# Fitting a minibinder to a putative Ada regulatory protein

A tyrosine sits on one of the target's helices, in a patch it shares with isoleucines and threonines, with acidic side chains close by. The target is a putative Ada regulatory protein, possibly just one domain of it, and the binder is a helical miniprotein of 67 residues.

Target sequence: MSDYYLTKKRWHAISTNDKAADGEFFYGVKSTKIFCYPSCKSRLPKKENIVIFQDTDDAISHGYRACKRCRSGGNALPDTEWVENIATYIDENFAKPLTLQIIAEDCHGSPYHLHRTFKRITKITPITYLDNIRIDYAKKQLLNTLESIEVIGKKAGFPNPSHFSTTFKRHTGLSPNRFRKGQQ

Starting binder: NLSPEERERQRRIARATRRLLERAADFDDPEVKALREIVEKFLKAGDLNDPEFTEALFALMGLVYSN

The two are predicted to dock like this:
Amino acid sequence: MSDYYLTKKRWHAISTNDKAADGEFFYGVKSTKIFCYPSCKSRLPKKENIVIFQDTDDAISHGYRACKRCRSGGNALPDTEWVENIATYIDENFAKPLTLQIIAEDCHGSPYHLHRTFKRITKITPITYLDNIRIDYAKKQLLNTLESIEVIGKKAGFPNPSHFSTTFKRHTGLSPNRFRKGQQ
Amino acid sequence: NLSPEERERQRRIARATRRLLERAADFDDPEVKALREIVEKFLKAGDLNDPEFTEALFALMGLVYSN
Repeated sequence: MSDYYLTKKRWHAISTNDKAADGEFFYGVKSTKIFCYPSCKSRLPKKENIVIFQDTDDAISHGYRACKRCRSGGNALPDTEWVENIATYIDENFAKPLTLQIIAEDCHGSPYHLHRTFKRITKITPITYLDNIRIDYAKKQLLNTLESIEVIGKKAGFPNPSHFSTTFKRHTGLSPNRFRKGQQ
Repeated sequence: NLSPEERERQRRIARATRRLLERAADFDDPEVKALREIVEKFLKAGDLNDPEFTEALFALMGLVYSN
């Protein structure tokens, strides 16, 4: 509910044509049923004539059409292509200290929009995806090396041994030690 | 024929796809097996821009990585 509110911050972005806000939200003009990027150079609407949308699908579902001046609905990276970029980014960076904020920054979107879009398309969250990639890496290390459980968890990107063991068991059904031994 | 950027994109997708297929091999589920076959077909053919591949890949991802 508050996510669709014309806050002071969102109004500032719209009134100053803040390109850094593009992709974080869209605004619709109630009288024309057009939606725009915050950075759009079109005439600034009055506050009461503005509605906020999370993404282009949200705006379109409410009967709004893209602004031809800022092309808010055209030439945008398709959501499936963006989700692919997010997944491959995670695949290549899983061992680093990743947060939703960091992933969103590096994949050129907001944490909120990224989380929702990724989940809608893949049915899992970006963090769930990250955990799975880390666990797949850890499985290979457990089977192919003699490194300790602690070292493997750290190399996989987990912050501490307890978190690693808990997450590993949740995903595989076995502790890391039992997984290694069970592959005899 | 492919731009350097597109070749790199396809290499990244292929790596992610192979990792997913490795995890999917442990599943004894007809839907997972069917999606695996579709994804493997496109990967072998190199048709990684086909919407059918992308749809199958994300469906498989959701089933296999769901927890």

Every structure here is computed, and every gain, loss or tie is a computational estimate, not a measurement.

The starting binder meets the target with helices 1 and 3. Helix 1 offers mostly charged side chains, including arginines facing the target's Glu84, Asp91, Glu92 and Asp136. Helix 3 lays Phe58, Met61 and Tyr65 across the patch around that tyrosine, the target's Tyr129. Each trial makes a swap in the binder and is compared with the parent sequence, meaning the best design up to that point.

## 1. p.Arg12Asn

Arg12, on binder helix 1, rests against the target's Thr88 and Glu92. With asparagine there, predicted affinity is lower. Asn12 still touches Thr88 but loses Glu92, probably because a short, neutral amide has neither the reach nor the charge to engage that glutamate.

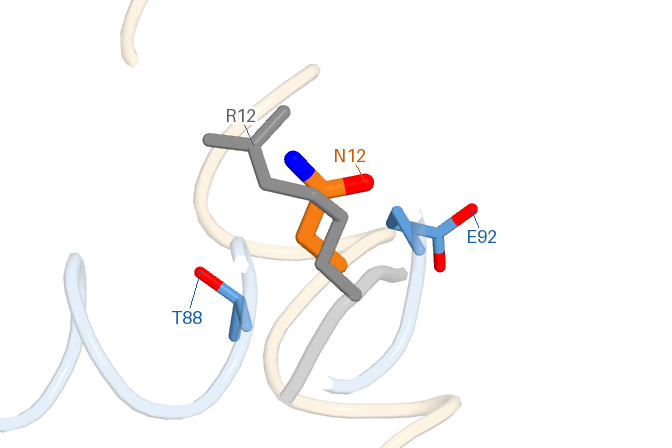
The p.Arg12Asn swap beside target Thr88 and Glu92, with the old side chain gray, the new one orange and target residues blue. Only one of the repeated predictions is pictured each time, with dashes for its possible hydrogen bonds; a bond that most other predictions lack is treated as absent in the text.

## 2. p.Thr54Gln

Thr54, on helix 3, only grazes the target's Thr80. Glutamine in its place has a strongly negative predicted effect. The variant has no reliable docked structure, so there are no new contacts to inspect. The longer side chain may be hard to accommodate, but the threonine's faint contact does not explain so large a loss.

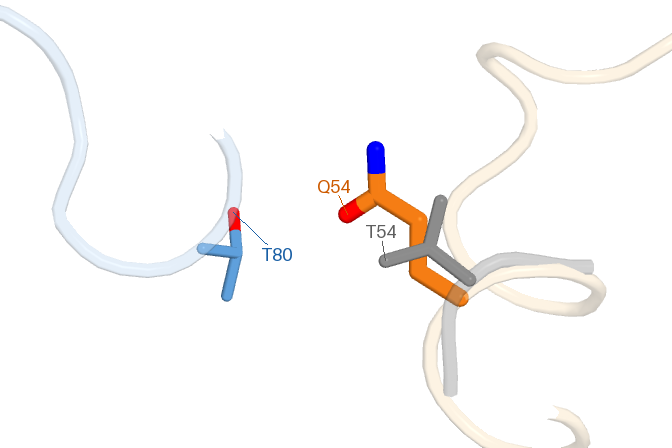
The p.Thr54Gln variant overlaid on the parent's pose, with target Thr80.

## 3. p.Arg15Ala

In helix 1, Arg15 forms a salt bridge with the target's Glu92. Trimming it to alanine reduces predicted binding. Ala15 makes no lasting contact with the target. Elsewhere, binder Arg19 comes off Ile133 and binder Tyr65 loses its hydrogen bond to Asp136. The missing charge pair is the simplest explanation, perhaps compounded by those other losses.

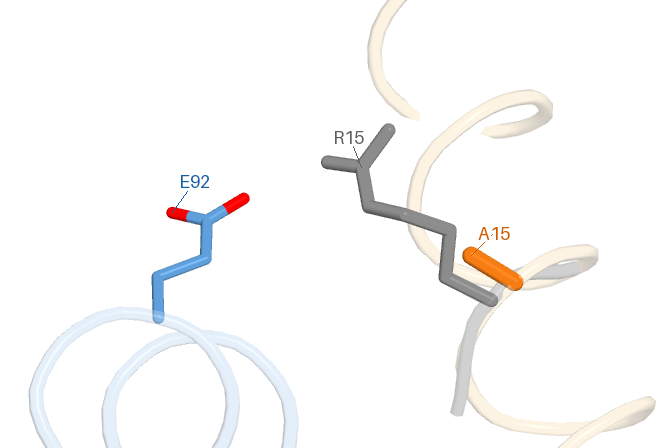
Binder position 15 in p.Arg15Ala, shown with target Glu92.

## 4. p.Ala16Leu

Ala16 lies on helix 1, just brushing the target's Asp91 and Tyr129. Predicted affinity is higher with leucine, and this variant becomes the parent sequence.

Leu16 nestles against the target's Ala87, Thr88 and Asp91, and likely fills space that a methyl group left open, burying more nonpolar surface. Binder Arg12 also gains a hydrogen bond to Thr88, and binder Glu8 is no longer close to the like-charged Glu92. These changes apparently outweigh the loss of the hydrogen bond from binder Tyr65 to Asp136.

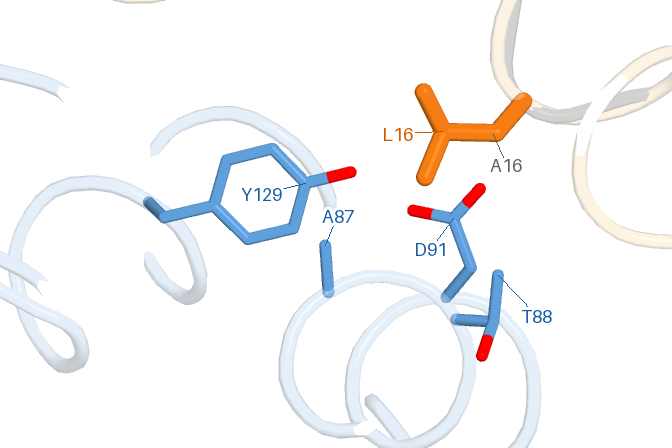
The p.Ala16Leu swap, with the old binder overlaid on the new pose, beside target Ala87, Thr88, Asp91 and Tyr129.

## 5. p.Thr54Asp

In the new parent, Thr54 lightly touches the target's Thr80 and Glu84. Aspartate leaves predicted binding essentially unchanged, so threonine stays. Asp54 puts a negative charge near Glu84, seemingly at little cost. Set beside the glutamine result, this suggests that length matters more than charge here, although the two swaps were made on different parents.

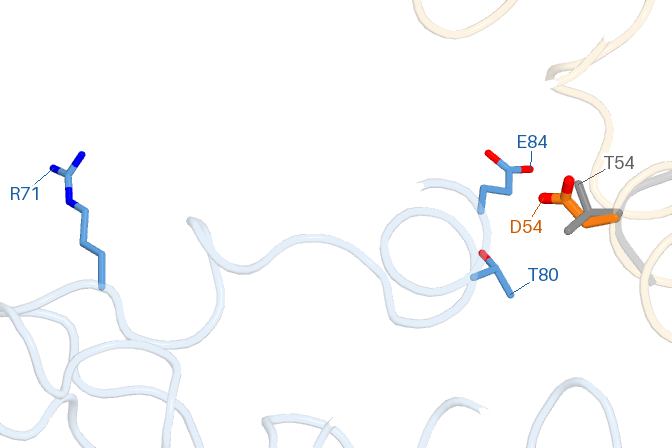
The p.Thr54Asp swap with target Arg71, Thr80 and Glu84.

## 6. p.Arg23Pro

Arg23 of helix 1 hydrogen-bonds to the target's Asn132 and lies against Asp136 in a salt bridge, while sitting near the like-charged Lys139. The predicted effect of proline is negative. Pro23 keeps only a glancing contact with Asp136, though binder Tyr65 now packs against and hydrogen-bonds to that aspartate, and binder Arg19 settles onto Asp91. The lost arginine contacts could be responsible, but so could the backbone: proline lacks the amide hydrogen that a helix normally uses.

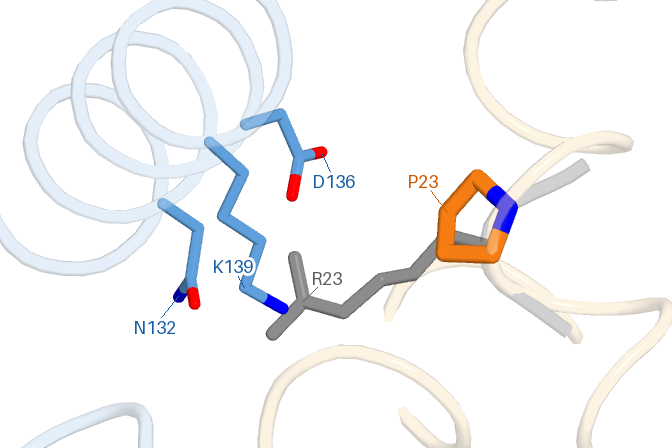
The p.Arg23Pro swap near target Asn132, Asp136 and Lys139.

## 7. p.Tyr65Val

Near the end of helix 3, Tyr65 lies across the target's Ile124, Tyr129 and Asn132, and its backbone hydrogen-bonds to Asn132. Predicted affinity is much lower with valine, and the complex can no longer be modelled with confidence. Valine is hydrophobic, but it probably cannot cover the surface that the ring does, and its branched shape is less suited to a helix.

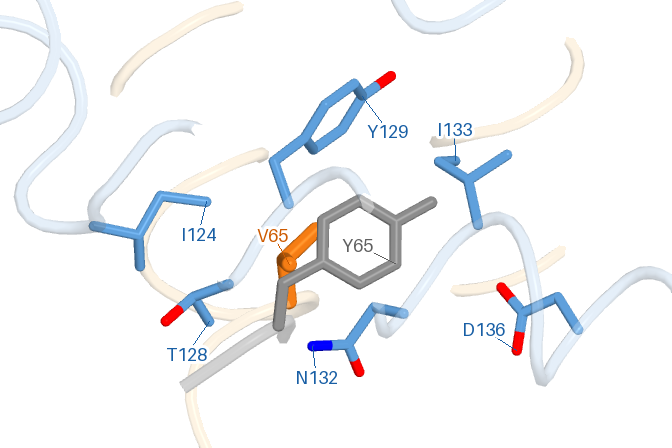
The p.Tyr65Val swap among target Ile124, Thr128, Tyr129, Asn132, Ile133 and Asp136.

## 8. p.Arg23Tyr

This swap puts an aromatic ring in place of the arginine that bonds with the target's Asn132 and Asp136. Predicted binding is about the same, and the parent sequence keeps Arg23.

Tyr23 merely skims Asn132, Asp136 and Lys139. The arginine's polar contacts therefore seem dispensable, perhaps because repulsion from Lys139 offsets them. That makes helix disruption the likelier reason for the proline result.

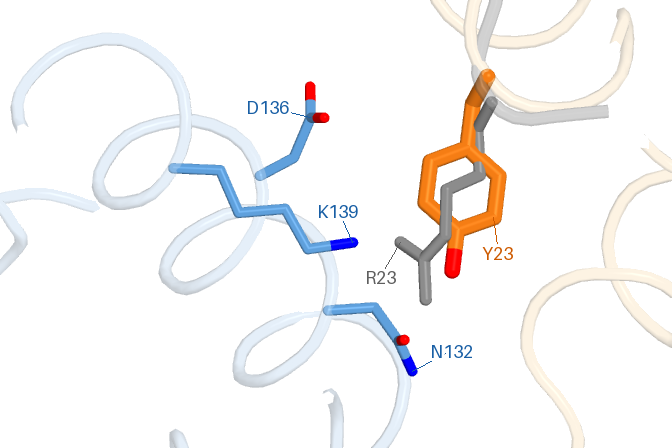
The p.Arg23Tyr swap alongside target Asn132, Asp136 and Lys139.

## 9. p.Tyr65Ala

Here the binder's Tyr65, which covers the target's Ile124, Tyr129 and Asn132, is cut back to a methyl group. Predicted binding is sharply reduced, and no dependable binding mode emerges. Alanine suits helices well, so poor helix propensity cannot account for both this result and valine's. What the swaps share is the loss of the large aromatic side chain, which appears to anchor this end of the binder.

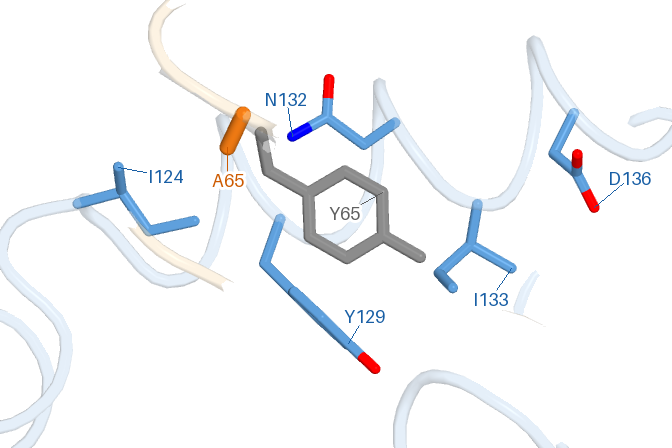
The p.Tyr65Ala swap with target Ile124, Tyr129, Asn132, Ile133 and Asp136.

## 10. p.Leu16Tyr

Binder Leu16 sits against the target's Ala87, Thr88 and Asp91. Exchanging it for tyrosine has a large negative predicted effect.

Tyr16 keeps those neighbors and also reaches Tyr129, with which it forms a hydrogen bond. Binder Met61 gains contact with Phe118, and binder Tyr65 hydrogen-bonds to Asp136. However, Tyr65 slips off Ile124 and binder Arg23 loses its bond to Asn132. The ring may be too bulky for the space, shifting the rest of the interface. New contacts alone are a poor guide to the outcome.

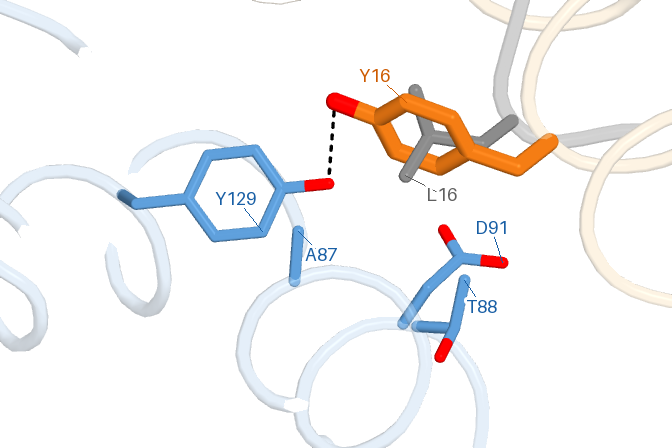
The p.Leu16Tyr swap beside target Ala87, Thr88, Asp91 and Tyr129.

## 11. p.Arg19Phe

Arg19, on helix 1, holds the target's Asp91 through both a salt bridge and a hydrogen bond to its backbone. Phenylalanine gives lower predicted affinity. Phe19 finds no stable partner on the target, and although binder Tyr65 regains its bond to Asp136, that seems not to compensate. A nonpolar ring can supply neither of the arginine's interactions.

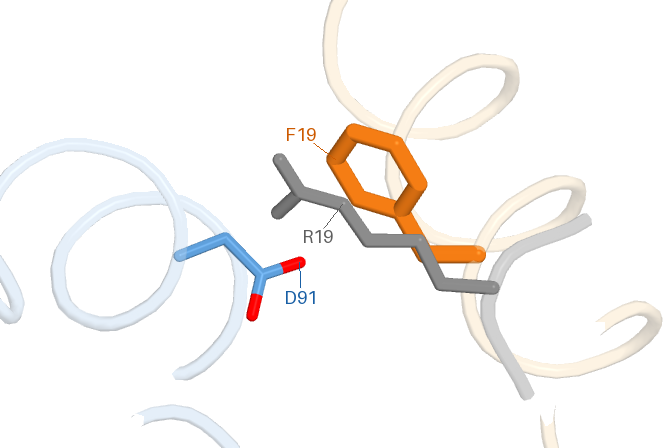
The p.Arg19Phe swap next to target Asp91.

## 12. p.Arg19Asp

This swap reverses the charge of binder Arg19, the partner of the target's Asp91. Predicted binding is greatly reduced. Asp19 now faces another carboxylate, and binder Glu8 again lies close to the target's Glu92. Turning attraction into repulsion plausibly explains why this costs more than the neutral phenylalanine.

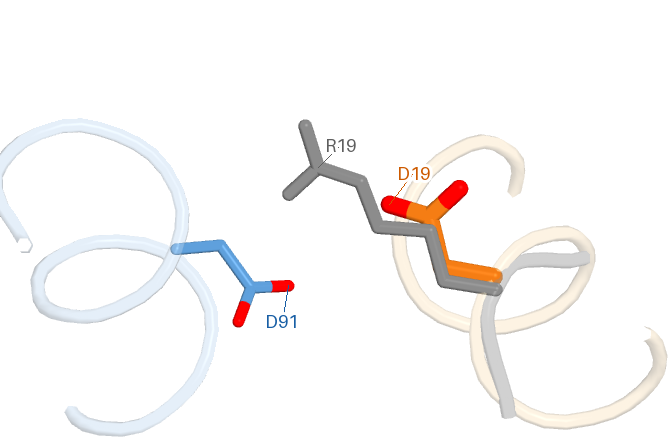
The p.Arg19Asp swap facing target Asp91.

## 13. p.Arg12Lys

In the current parent, Arg12 lies along the target's Thr88 and Glu92, with a hydrogen bond to the threonine and a salt bridge to the glutamate. With lysine, predicted affinity is far lower, and the binder has no trustworthy placement on the target.

Positive charge alone is apparently not enough. Arginine's broad, flat guanidinium group may engage both neighbors in a way that neither lysine nor asparagine can. Why lysine costs more than asparagine did, on the earlier parent, remains unexplained.

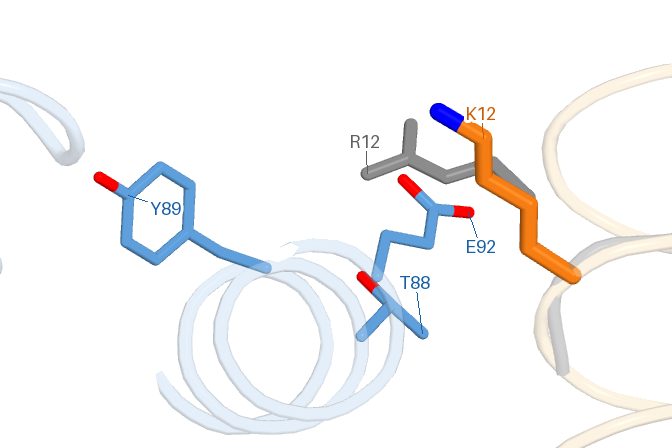
The p.Arg12Lys variant overlaid on the parent's pose, with target Thr88, Tyr89 and Glu92.

## 14. p.Arg19Lys

Lysine now replaces the arginine that binds both the side chain and the backbone of the target's Asp91. The predicted effect is negative. Lys19 touches Asp91 and keeps the salt bridge, but the backbone hydrogen bond is gone, and binder Glu8 moves near Glu92. Together, the swaps at this position suggest that both charge and arginine's hydrogen-bonding geometry matter.

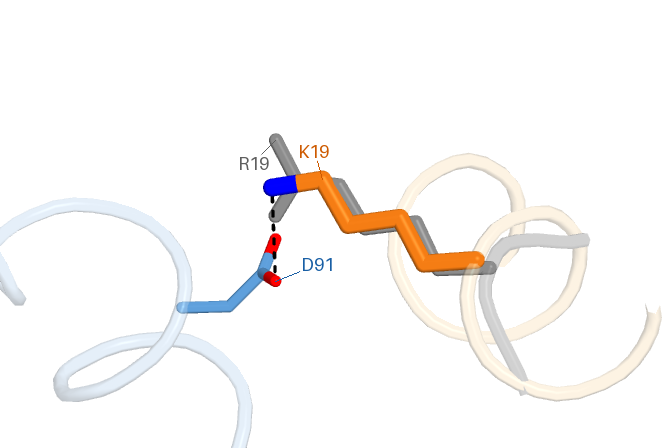
The p.Arg19Lys swap shown with target Asp91.

## 15. p.Glu37Ala

Glu37 is on binder helix 2 and has no persistent contact with the target. Alanine improves predicted binding, so it joins Leu16 in the parent sequence.

Ala37 does not engage the target either, and the interface contacts do not explain the gain: binder Arg12 loses its hydrogen bond to Thr88, and binder Glu8 sits near Glu92. Alanine might stabilize the helix, or removing a negative charge might help against an acidic site, but both ideas are conjecture.

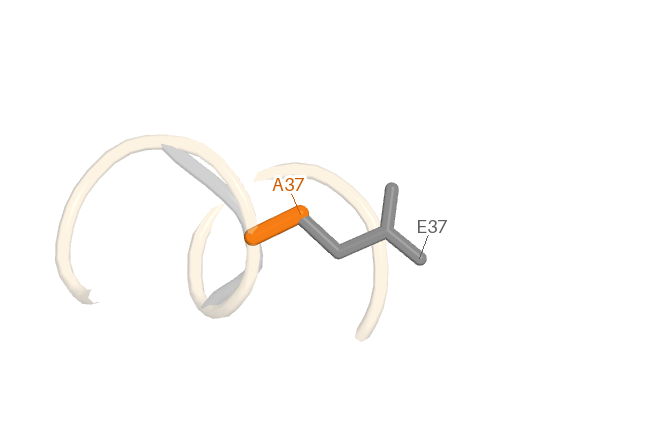
The p.Glu37Ala swap, with the old binder overlaid on the new pose and no target residue near enough to draw.

## 16. p.Met61Phe

Met61, on helix 3, rests on the target's Thr122 and Tyr129. Predicted affinity is lower when it becomes phenylalanine.

Phe61 keeps those contacts and adds Ala87, Phe118 and Ile124, while binder Thr54 presses onto Thr80 and binder Arg12 recovers its bond to Thr88. In exchange, binder Ile13 leaves Thr88, Leu16 leaves Asp91 and Phe58 leaves Thr80. The rigid ring probably nudges neighboring side chains out of place, where flexible methionine fits among them.

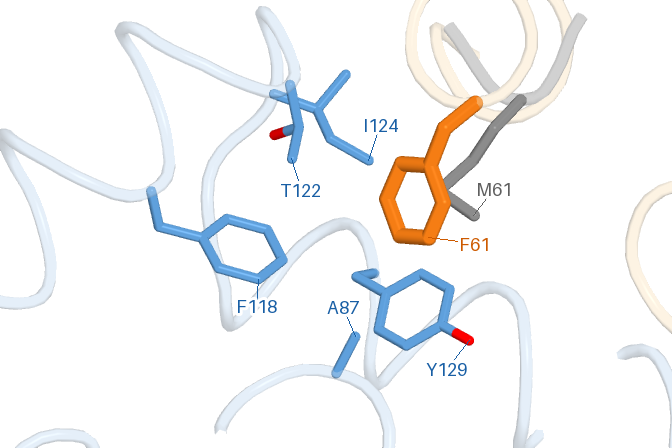
The p.Met61Phe swap among target Ala87, Phe118, Thr122, Ile124 and Tyr129.

## 17. p.Lys41Arg

Lys41, on helix 2, makes no sustained contact with the target. With arginine, predicted binding is effectively unchanged, and lysine is retained. Arg41 also stays clear of the target, so the tie is unsurprising for a swap that preserves charge away from the interface.

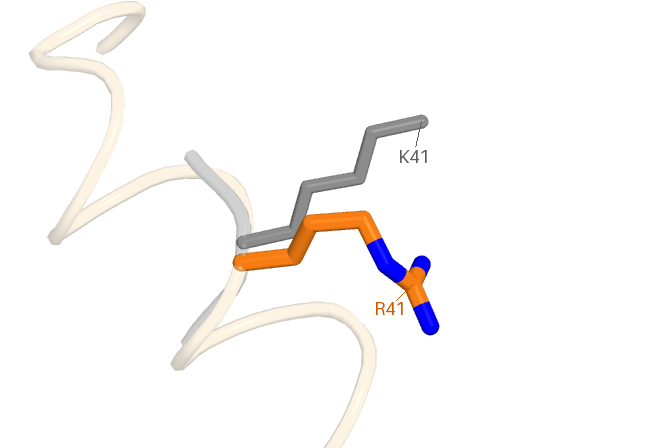
The p.Lys41Arg swap, with no target residue close enough to be drawn.

## What the target wants from a binder

The best design carries p.Ala16Leu and p.Glu37Ala. Its predicted affinity is much higher than the starting binder's, and its interface is modelled with confidence.

Final binder: NLSPEERERQRRIARLTRRLLERAADFDDPEVKALRAIVEKFLKAGDLNDPEFTEALFALMGLVYSN

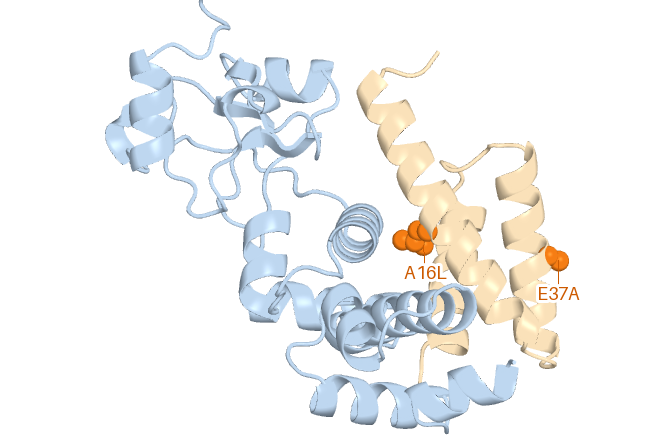
The final complex, with the target pale blue, the binder pale orange and the side chains that differ from the start as orange spheres.

On helix 1, the predictions favor arginine at binder positions 12, 15 and 19, facing the target's Glu92 and Asp91. Lysine is no substitute at 12 or 19. Position 16 prefers a medium-sized aliphatic side chain against Ala87, Thr88 and Asp91, with leucine ahead of both alanine and tyrosine.

On helix 3, they favor the large aromatic Tyr65 over the target's Ile124, Tyr129 and Asn132, and flexible Met61 against Thr122 and Tyr129. Binder Phe58 packs extensively nearby, and binder Arg9, Ile13 and Glu22 also make contact, but none of these was varied. Position 23 tolerates tyrosine, 54 tolerates aspartate and 41 tolerates arginine, while alanine is preferred to glutamate at 37 for reasons that remain unclear.

The predictions argue against a small side chain at 65, a negative charge at 19, proline at 23, glutamine at 54, and rings at 16 or 61 that gain contacts while their neighbors lose them.